# Residue-level determinants of a modelled minibinder interface on a MarR-family regulator

## The target and its binding site

The target was a DNA-binding transcriptional regulator of the MarR family from Pseudomonadota, and the sequence shown may be one domain of it. Proteins of this family typically act as dimers and bind DNA through winged helix-turn-helix domains. The structures and the binding effects described here were all computed; none was measured in an experiment.

Target sequence: MTDTTAVIEKLERELAFFARRLEAVHRKRGYPLERAHYLLLLQLREGPASVTDLAHHLDLDDSTVTRQIAAMQRRRLIRRVKNPADGRSTLIERTRLGAESAETMRLARLGRIETLFGAWKQTDREKFAQMLAQVNLALSDSLKEMTEELPSPSPRPRAPRSKPARQRKAKPQKE

The site combined two surfaces. One was a stretch running from K28 to P32, where a helix gave way to a loop and where basic residues lay beside Y31 and P32. The other was a long helical surface from R96 to T115. Acidic side chains (E100, E103, E114) were spread along it, with the greasy or small residues L97, L107, A108, L110 and G111 between them. R76, in a separate loop, lay at the edge.

The binder was a minibinder of 80 residues.

Starting design: DLRDWKRFKELTAKEFGEGAEKSPNLLEFLLMYLKALRRAVKAIEDDEDDPEFAKEKKKLLDKIEKAIEEVEEEIRRRRR

Here is the predicted structure of the unmutated complex.
């Protein structure tokens, strides 16, 4: 066994506990918003967005986001508005209550960061933030690779797609 | 007064951990949080059919205003 193996084992353990404890702290502090609702409101800070765009940015399926929007609409945190680029579609927008609730939670979370790291040297906080950003980037790349390696079920092993010419209406064996 | 200070300590312990009133940075974050909470509570529309809702909302706003005043006074005291 090498020092490298011991460090990898420590990293695995510390990351697992870090993730678990962040979630537990979130639940125990009674933030004014559920985490899912908070993340949606943060995405809407830049302006209204469609359900599809919100799902894409949050790595969730459309049905999950739709359910969250319905709950948030009942709580008056968001509302639906017309898409100015396409009047037939709707966008999701924060209400004043939604914006103020998200700001309240953001400030509480920043205060918690000050509690955890306020006694650290500034250079140590910066180094840790940079290392954590590198970890998050690596996780994002890994998630992208896992998605690309898990294609949707099917296709048939041979899909005779007519090229460019043609095809409409399926053939008996198609599709 | 003593009850209001006890309430302030409860709010700070719940949201920012024990001892938050001893750190100037944490007091500034607590003040910003309380002001945002006041805005969020004011943004909740009254329920016209439930006068108890309006009464409870006013009670909460009064507590938040008192907490804001206590935090502002403590910040001023530490700047002297």
């Amino acid at each position: 066994m090498t020092d490298t193996t011991a460090v990898i084992e420590k990293l695995e353990r510390e990351l697992a506990f870090f993730a678990r404890r962040l979630e537990a702290v979130h639940r125990k502090r009674g933030y004014p918003l559920e985490r899912a609702h908070y993340l949606l409101l943060l995405q809407l800070r830049e302006g209204p967005a469609s359900v599809t765009d919100l799902a894409h940015h949050l790595d969730l399926d459309d049905s999950t986001v739709t359910r969250q929007i319905a709950a948030m609409q009942r709580r008056r945190l968001i509302r639906r508005v017309k898409n100015p680029a396409d009047g037939r579609s709707t966008l999701i927008e924060r209400t004043r209550l939604g914006a103020e609730s998200a700001e309240t939670m953001r400030l509480a979370r920043l205060g918690r960061i000050e509690t955890l790291f306020g006694a650290w040297k500034q250079t140590d906080r910066e180094k840790f933030a940079q290392m954590l950003a590198q970890v998050n980037l690596a996780l994002s790349d890994s998630l992208k690779e896992m998605t690309e390696e898990l294609p949707s079920p099917s296709p048939r092993p041979r899909a005779p797609r007519s090229k460019p010419a043609r095809q409409r209406k399926a053939k008996p064996q198609k599709e | 007064d003593l009850r209001d200070w006890k309430r302030f300590k409860e709010l700070t312990a719940k949201e920012f951990g024990e001892g938050a009133e001893k750190s100037p940075n944490l007091l500034e974050f607590l003040l910003m949080y309380l002001k945002a909470l006041r805005r969020a509570v004011k943004a909740i529309e009254d329920d016209e059919d439930d006068p108890e809702f309006a009464k409870e909302k006013k009670k909460l706003l009064d507590k938040i205003e008192k907490a804001i005043e206590e935090v502002e006074e403590e910040i001023r005291r530490r700047r002297r």

Its first helix carried F16, which sat against the target's A108 and G111. Its second helix supplied most of the remaining contacts: N25, L26 and F29 lay near E114, M32 near L107, Y33 and A36 near T104, and R39 formed a salt bridge with E100. A43 and I44 closed the interface at R96 and L97. In what follows, each candidate is compared with the parent, meaning the best design up to that point.

## The exposed face of helix 2

The first candidate carried two mutations in the binder's second helix, M32K and A43I. Together they were expected to help, and the candidate became the parent. K32 kept the contact with the target's L107 that M32 had made, while I43 still touched R96 and L97 and now reached E100 as well. W5 and F8, on helix 1, also gained contacts with P32, Y31 and A108. A lysine chain is long enough to cover a leucine and leave its charge in water, which may have suited position 32, but the pair did not show which mutation mattered.

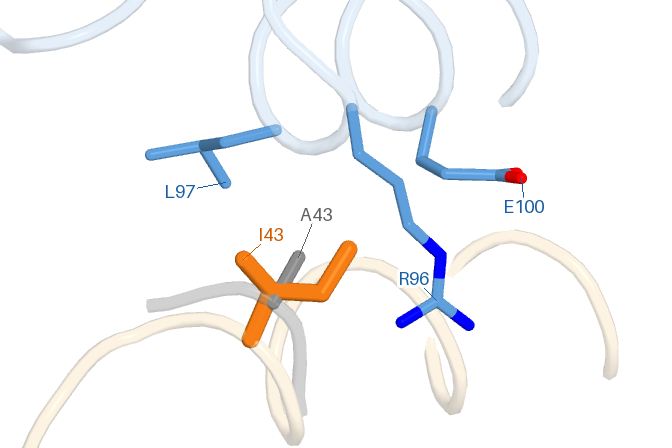
Close-up of A43I, with the old side chain in gray, the new one in orange and the target's R96, L97 and E100 in blue. In every panel, a dashed line is a polar contact in that particular model; some don't hold up in repeat predictions, and the text doesn't count them.

The next candidate carried N25K, at the start of the binder's second helix. It was expected to help, and it became the parent. Both the old asparagine and the new lysine rested against the target's E114, so the set of contacts hardly changed. What changed was the charge: a positive side chain now stood beside an acidic one. That attraction is the likeliest reason for the gain, although no distinct salt bridge was modelled.

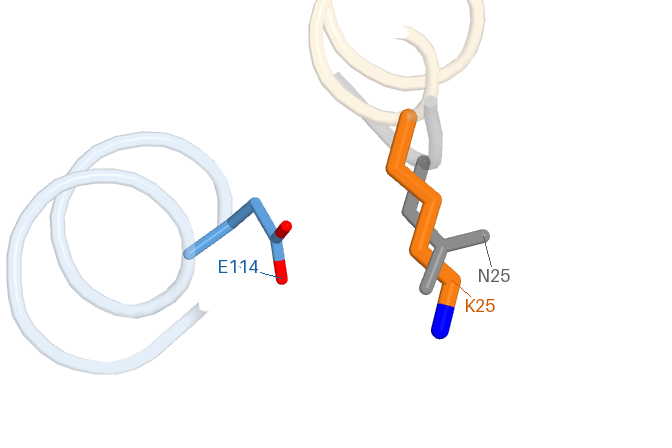
Close-up of N25K beside the target's E114.

A40W placed a large aromatic side chain on the binder's second helix, where alanine had lain against the target's E100. The mutation was expected to hurt, and the parent stayed as it was. W40 kept the contact with E100, added L97 and S101, and formed a hydrogen bond to S101. Elsewhere, however, the binder's D4, F8 and L11 lost contacts with P32, T104 and R29. The bulk of tryptophan probably cost more in the fit of helix 1 than its local contacts returned.

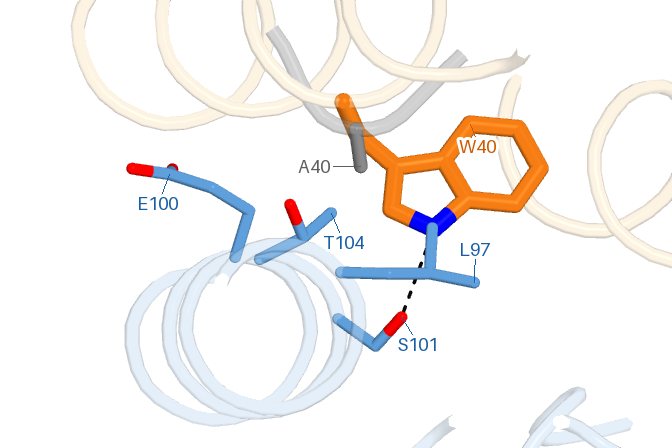
Close-up of A40W, with the target's L97, E100, S101 and T104.

## Helix 1 against A108 and G111

Two neighbouring mutations in the binder's first helix, E15P and F16I, were tried together. The candidate was expected to hurt binding badly, and it was not carried forward. E15 had formed a salt bridge with the target's R29, whereas P15 made only marginal contact there. F16 had covered A108 and G111, and I16 kept only A108. Proline also tends to disrupt a helix, so the loss could have come from either position or from both.

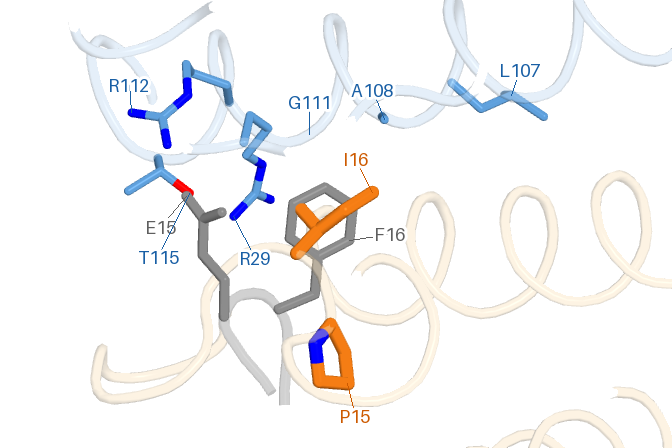
Close-up of E15P and F16I, with the target's R29, L107, A108, G111, R112 and T115.

F16Y then changed position 16 alone, keeping the aromatic ring and adding a hydroxyl group. It was expected to hurt, and the parent was retained. Y16 gained side-chain hydrogen bonding to the backbone of the target's L107, A108 and G111, and it still lay against G111, but the packing against A108 was gone. The likely explanation is that a polar group was poorly placed in a tight, mostly greasy pocket, and the new hydrogen bonds did not make up for it.

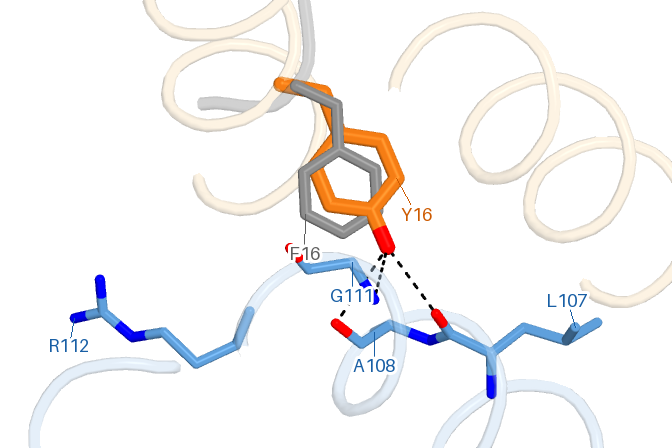
Close-up of F16Y, with the target's L107, A108, G111 and R112.

## Helix 2 at T104

The mutation A36G removed a single methyl group from the middle of the binder's second helix. It was expected to hurt, so the parent did not change. The backbone of residue 36 kept its hydrogen bond to the target's T104, but the side-chain contact with T104 disappeared, as did the one F8 had made from helix 1. Glycine also makes a helix more flexible, which may have added to the loss.

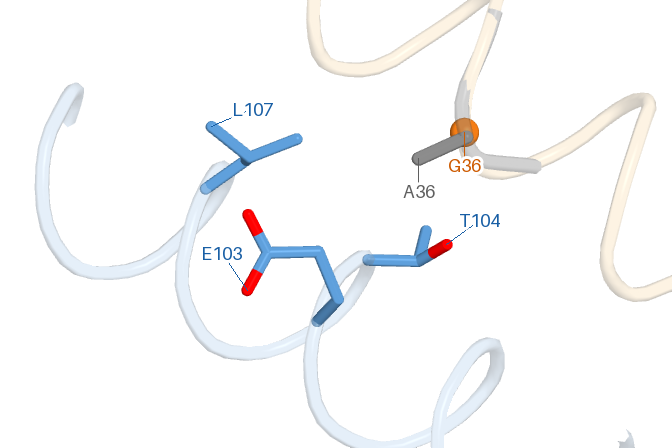
Close-up of A36G, with the target's E103, T104 and L107.

The same position was tested with proline in a candidate that combined A36P with E45R, the latter in the loop after helix 2. It was expected to hurt severely, and the parent was kept. A36 had held T104 through both its backbone and its methyl group, and E45 had formed a salt bridge with the target's R76. With both mutations in place, the model no longer settled on a reliable way of binding. Proline cannot donate a backbone hydrogen bond and R45 would have faced another arginine, so each mutation was a plausible cause and neither was isolated.

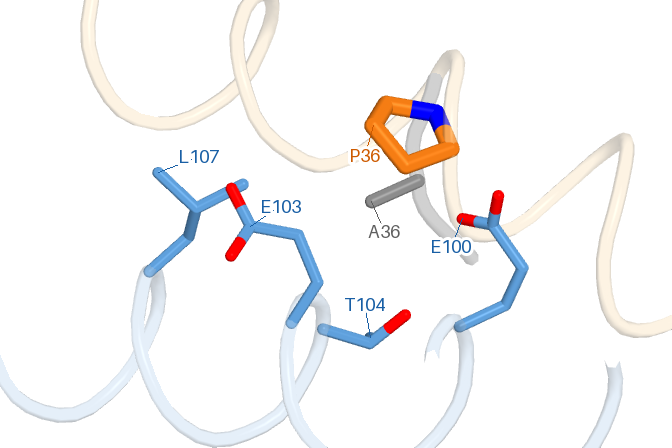
Close-up of A36P, laid onto the earlier design's pose, with the target's E100, E103, T104 and L107.

## Helix 1 beside the 28–32 stretch

R7Y changed a residue at the rim of the binder's first helix. It was expected to hurt badly, and the candidate was set aside. R7 had made only slight contact with the target's K28 and G30, and Y7 made equally slight contact with P32 and R75. The larger difference lay in the pose, which shifted, so that D4 lost P32 and W5 lost both P32 and S101. The contacts of residue 7 itself do not explain so large an effect; the displacement of W5 is the more probable cause.

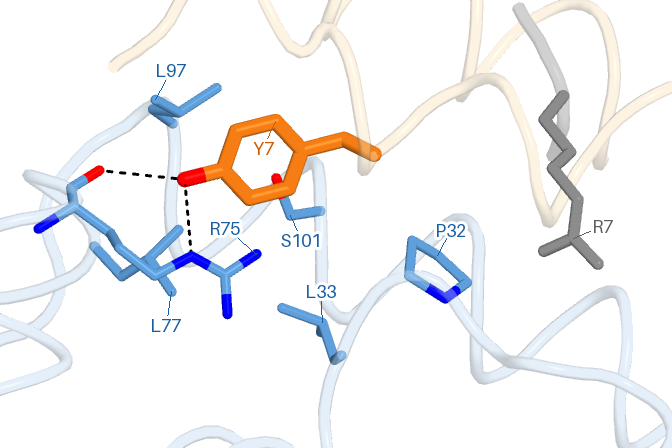
Close-up of R7Y, with the old binder laid onto the new pose and the target's P32, L33, R75, L77, L97 and S101.

The following candidate paired F8N on helix 1 with I43Q near the end of helix 2. It was expected neither to help nor to hurt appreciably, and the parent remained in place. F8 had touched G30, Y31, P32, T104, M105 and A108 of the target. N8 kept only Y31 and P32, and its side chain formed a hydrogen bond to the backbone of R29. Q43 held R96 and L97 but lost E100, while A36 and E45 gained contacts with E103 and R76. Losses and gains may have balanced, but the pair cannot show how much each position contributed.

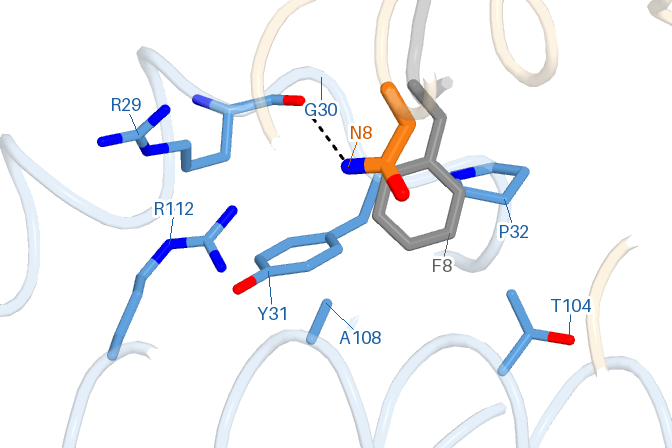
Close-up of F8N, with the target's R29, G30, Y31, P32, T104, A108 and R112.

## From the end of helix 1 into helix 2

E21D shortened an acidic side chain near the end of the binder's first helix. It was expected to make no real difference, and the parent was left unchanged. Neither E21 nor D21 had a steady partner on the target, and the charge was the same in both. The only change at the interface was a new contact between the binder's Y33 and the target's L107, which was evidently not enough to matter.

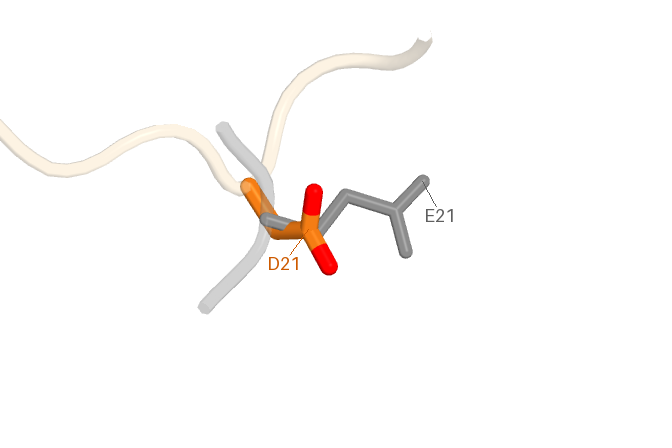
Close-up of E21D, where no target residue is close enough to be drawn.

L26F enlarged a greasy side chain at the start of the binder's second helix. It was expected to hurt severely, and the parent was kept. L26 had lain against the target's G111 and E114; with phenylalanine there, no dependable arrangement of the two proteins was predicted. Since both side chains are greasy, size is the likeliest difference, and the space around G111 probably could not take a ring at this position.

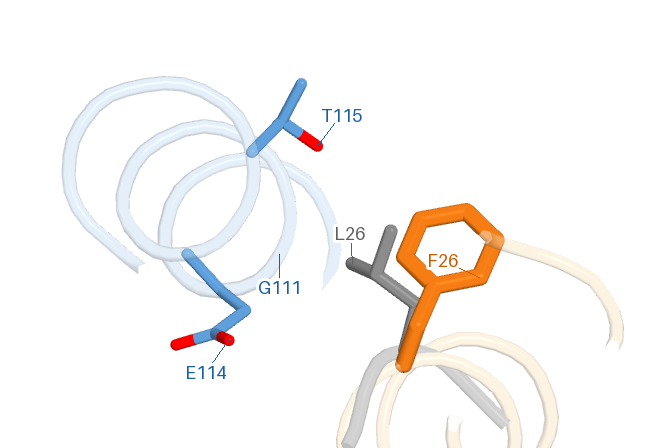
Close-up of L26F, laid onto the earlier design's pose, with the target's G111, E114 and T115.

## The R29 and L97 edges

L11K, on the binder's first helix, was combined with I44D, in the loop after the second. The candidate was expected to leave binding about the same, and it did not replace the parent. K11 still rested on the target's R29, and its side chain formed a hydrogen bond to the backbone of K28. D44, like I44 before it, made only fleeting contact with L97. Meanwhile D4 lost P32, and the backbones of A36 and L37 lost their hydrogen bonds to T104. The new hydrogen bond may have offset these losses, though the two mutations were not separated.

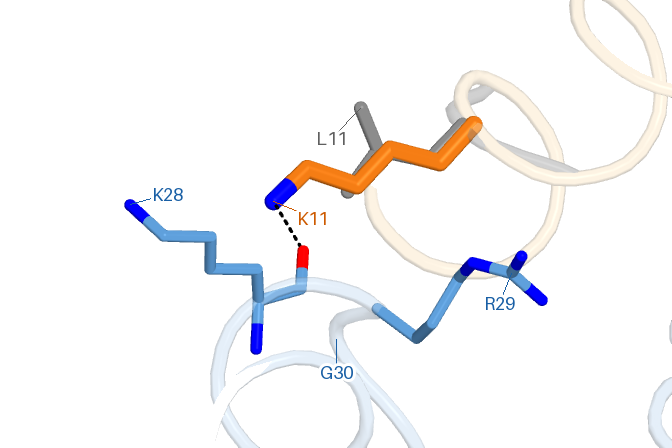
Close-up of L11K, with the target's K28, R29 and G30.

## Helix 2 between T104 and R96

L37F and I43P were introduced together in the binder's second helix. They were expected to hurt severely, and the parent stayed. L37 had contacted the target's T104 through its side chain and its backbone, and I43 had covered R96, L97 and E100. The mutated binder had no trustworthy predicted placement. Proline's tendency to break helices makes I43P a reasonable suspect, but the added bulk of F37 could also have contributed.

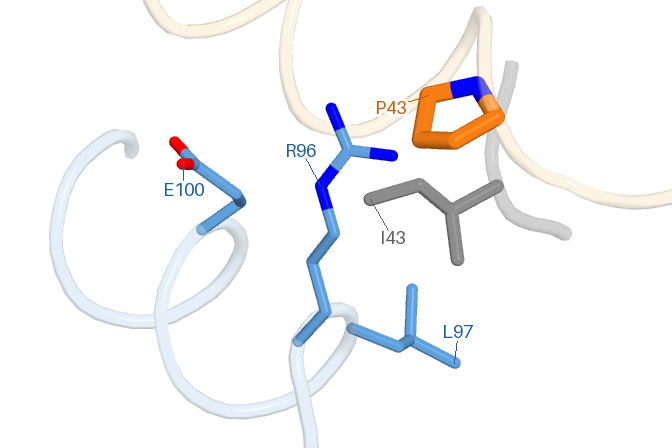
Close-up of I43P, with the target's R96, L97 and E100.

Another pair, F8Y and L37Y, put a tyrosine on each of the binder's two helices. It was expected to hurt badly, and the parent was retained. Y8 kept Y31 and P32 but lost G30, T104, M105 and A108. Y37 kept its backbone hydrogen bond to T104 but lost the side-chain contact. Both positions had been purely greasy, so the added hydroxyl groups may have fitted poorly; which one did more harm remains unknown.

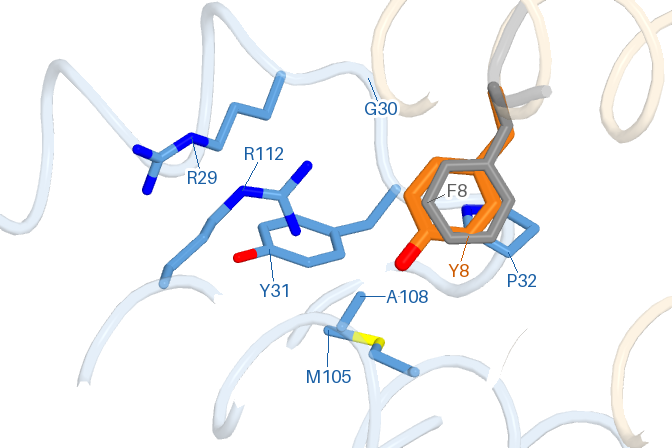
Close-up of F8Y, with the target's R29, G30, Y31, P32, M105, A108 and R112.

I43A changed position 43 alone, trimming isoleucine to alanine, the residue found there in the starting design. It was expected to help, and it became the parent. A43 kept its contacts with the target's R96 and L97 and gave up the one with E100. A smaller contact surface does not by itself explain a gain. One possible reason is that a bulky greasy side chain was poorly suited to a place flanked by a basic and an acidic residue.

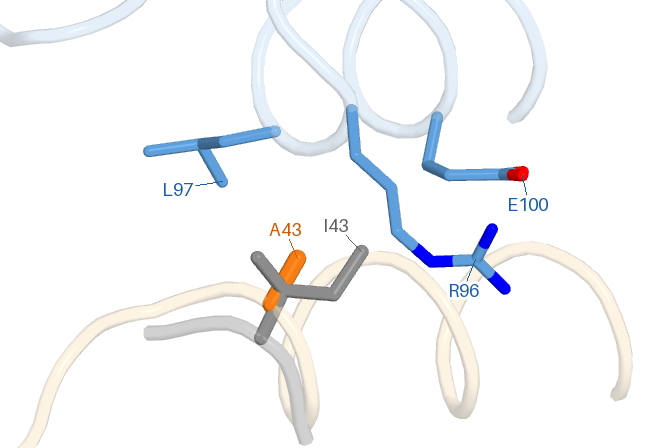
Close-up of I43A, with the target's R96, L97 and E100.

## The final design

The best design was therefore the starting sequence with two lasting changes, N25K and M32K. It was expected to bind much better than the starting design, and its modelled interface was a confident one.

Final design: DLRDWKRFKELTAKEFGEGAEKSPKLLEFLLKYLKALRRAVKAIEDDEDDPEFAKEKKKLLDKIEKAIEEVEEEIRRRRR

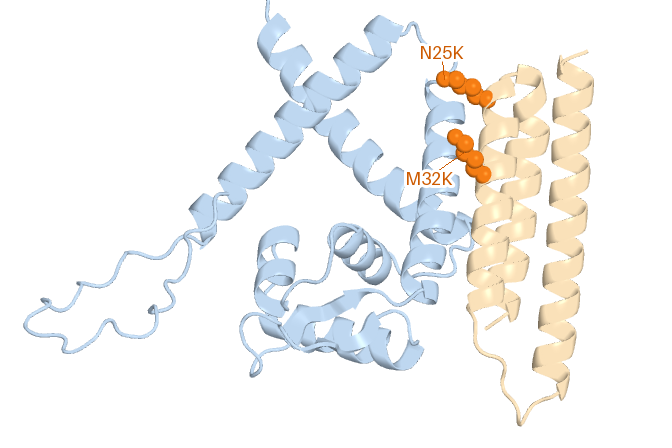
The whole final complex, with the target in pale blue, the binder in pale orange and the side chains that differ from the start shown as orange spheres.

## What this site favoured in a binder

The predictions favoured a compact, greasy core formed by both helices. On helix 1, position 16 called for phenylalanine against A108 and G111: tyrosine alone was expected to hurt, and isoleucine did badly alongside E15P. On helix 2, position 26 called for leucine near G111 and E114, since phenylalanine was expected to be severely harmful. F29 and Y33 also lay in this core, but neither was varied.

Where helix 2 ran close to the target, small residues were preferred. Alanine at position 36 was expected to beat glycine, and alanine at 40 to beat tryptophan. At 43, alanine was expected to beat isoleucine. The gain from the first candidate therefore probably came from M32K, although that mutation was never tested by itself. Leucine at 37 was retained, but its aromatic replacements were only tried in company.

Charge mattered around the rim. Lysine at 25 was favoured beside E114, and R39 opposite E100, E15 opposite R29 and E45 opposite R76 formed salt bridges that seem worth keeping, though none was tested alone. R7 also appeared worth keeping, for reasons its few contacts do not reveal.

Other positions were more tolerant. E21 could be shortened without consequence, and L11 and I44 accepted polar replacements as a pair. F8 made broad contacts, yet asparagine there, together with I43Q, was expected to cost little, so its importance remains uncertain.

The predictions advised against proline within either helix, although every proline tested came with a second mutation. They also advised against extra bulk at positions 26 and 40, and against a hydroxyl group on the ring at position 16.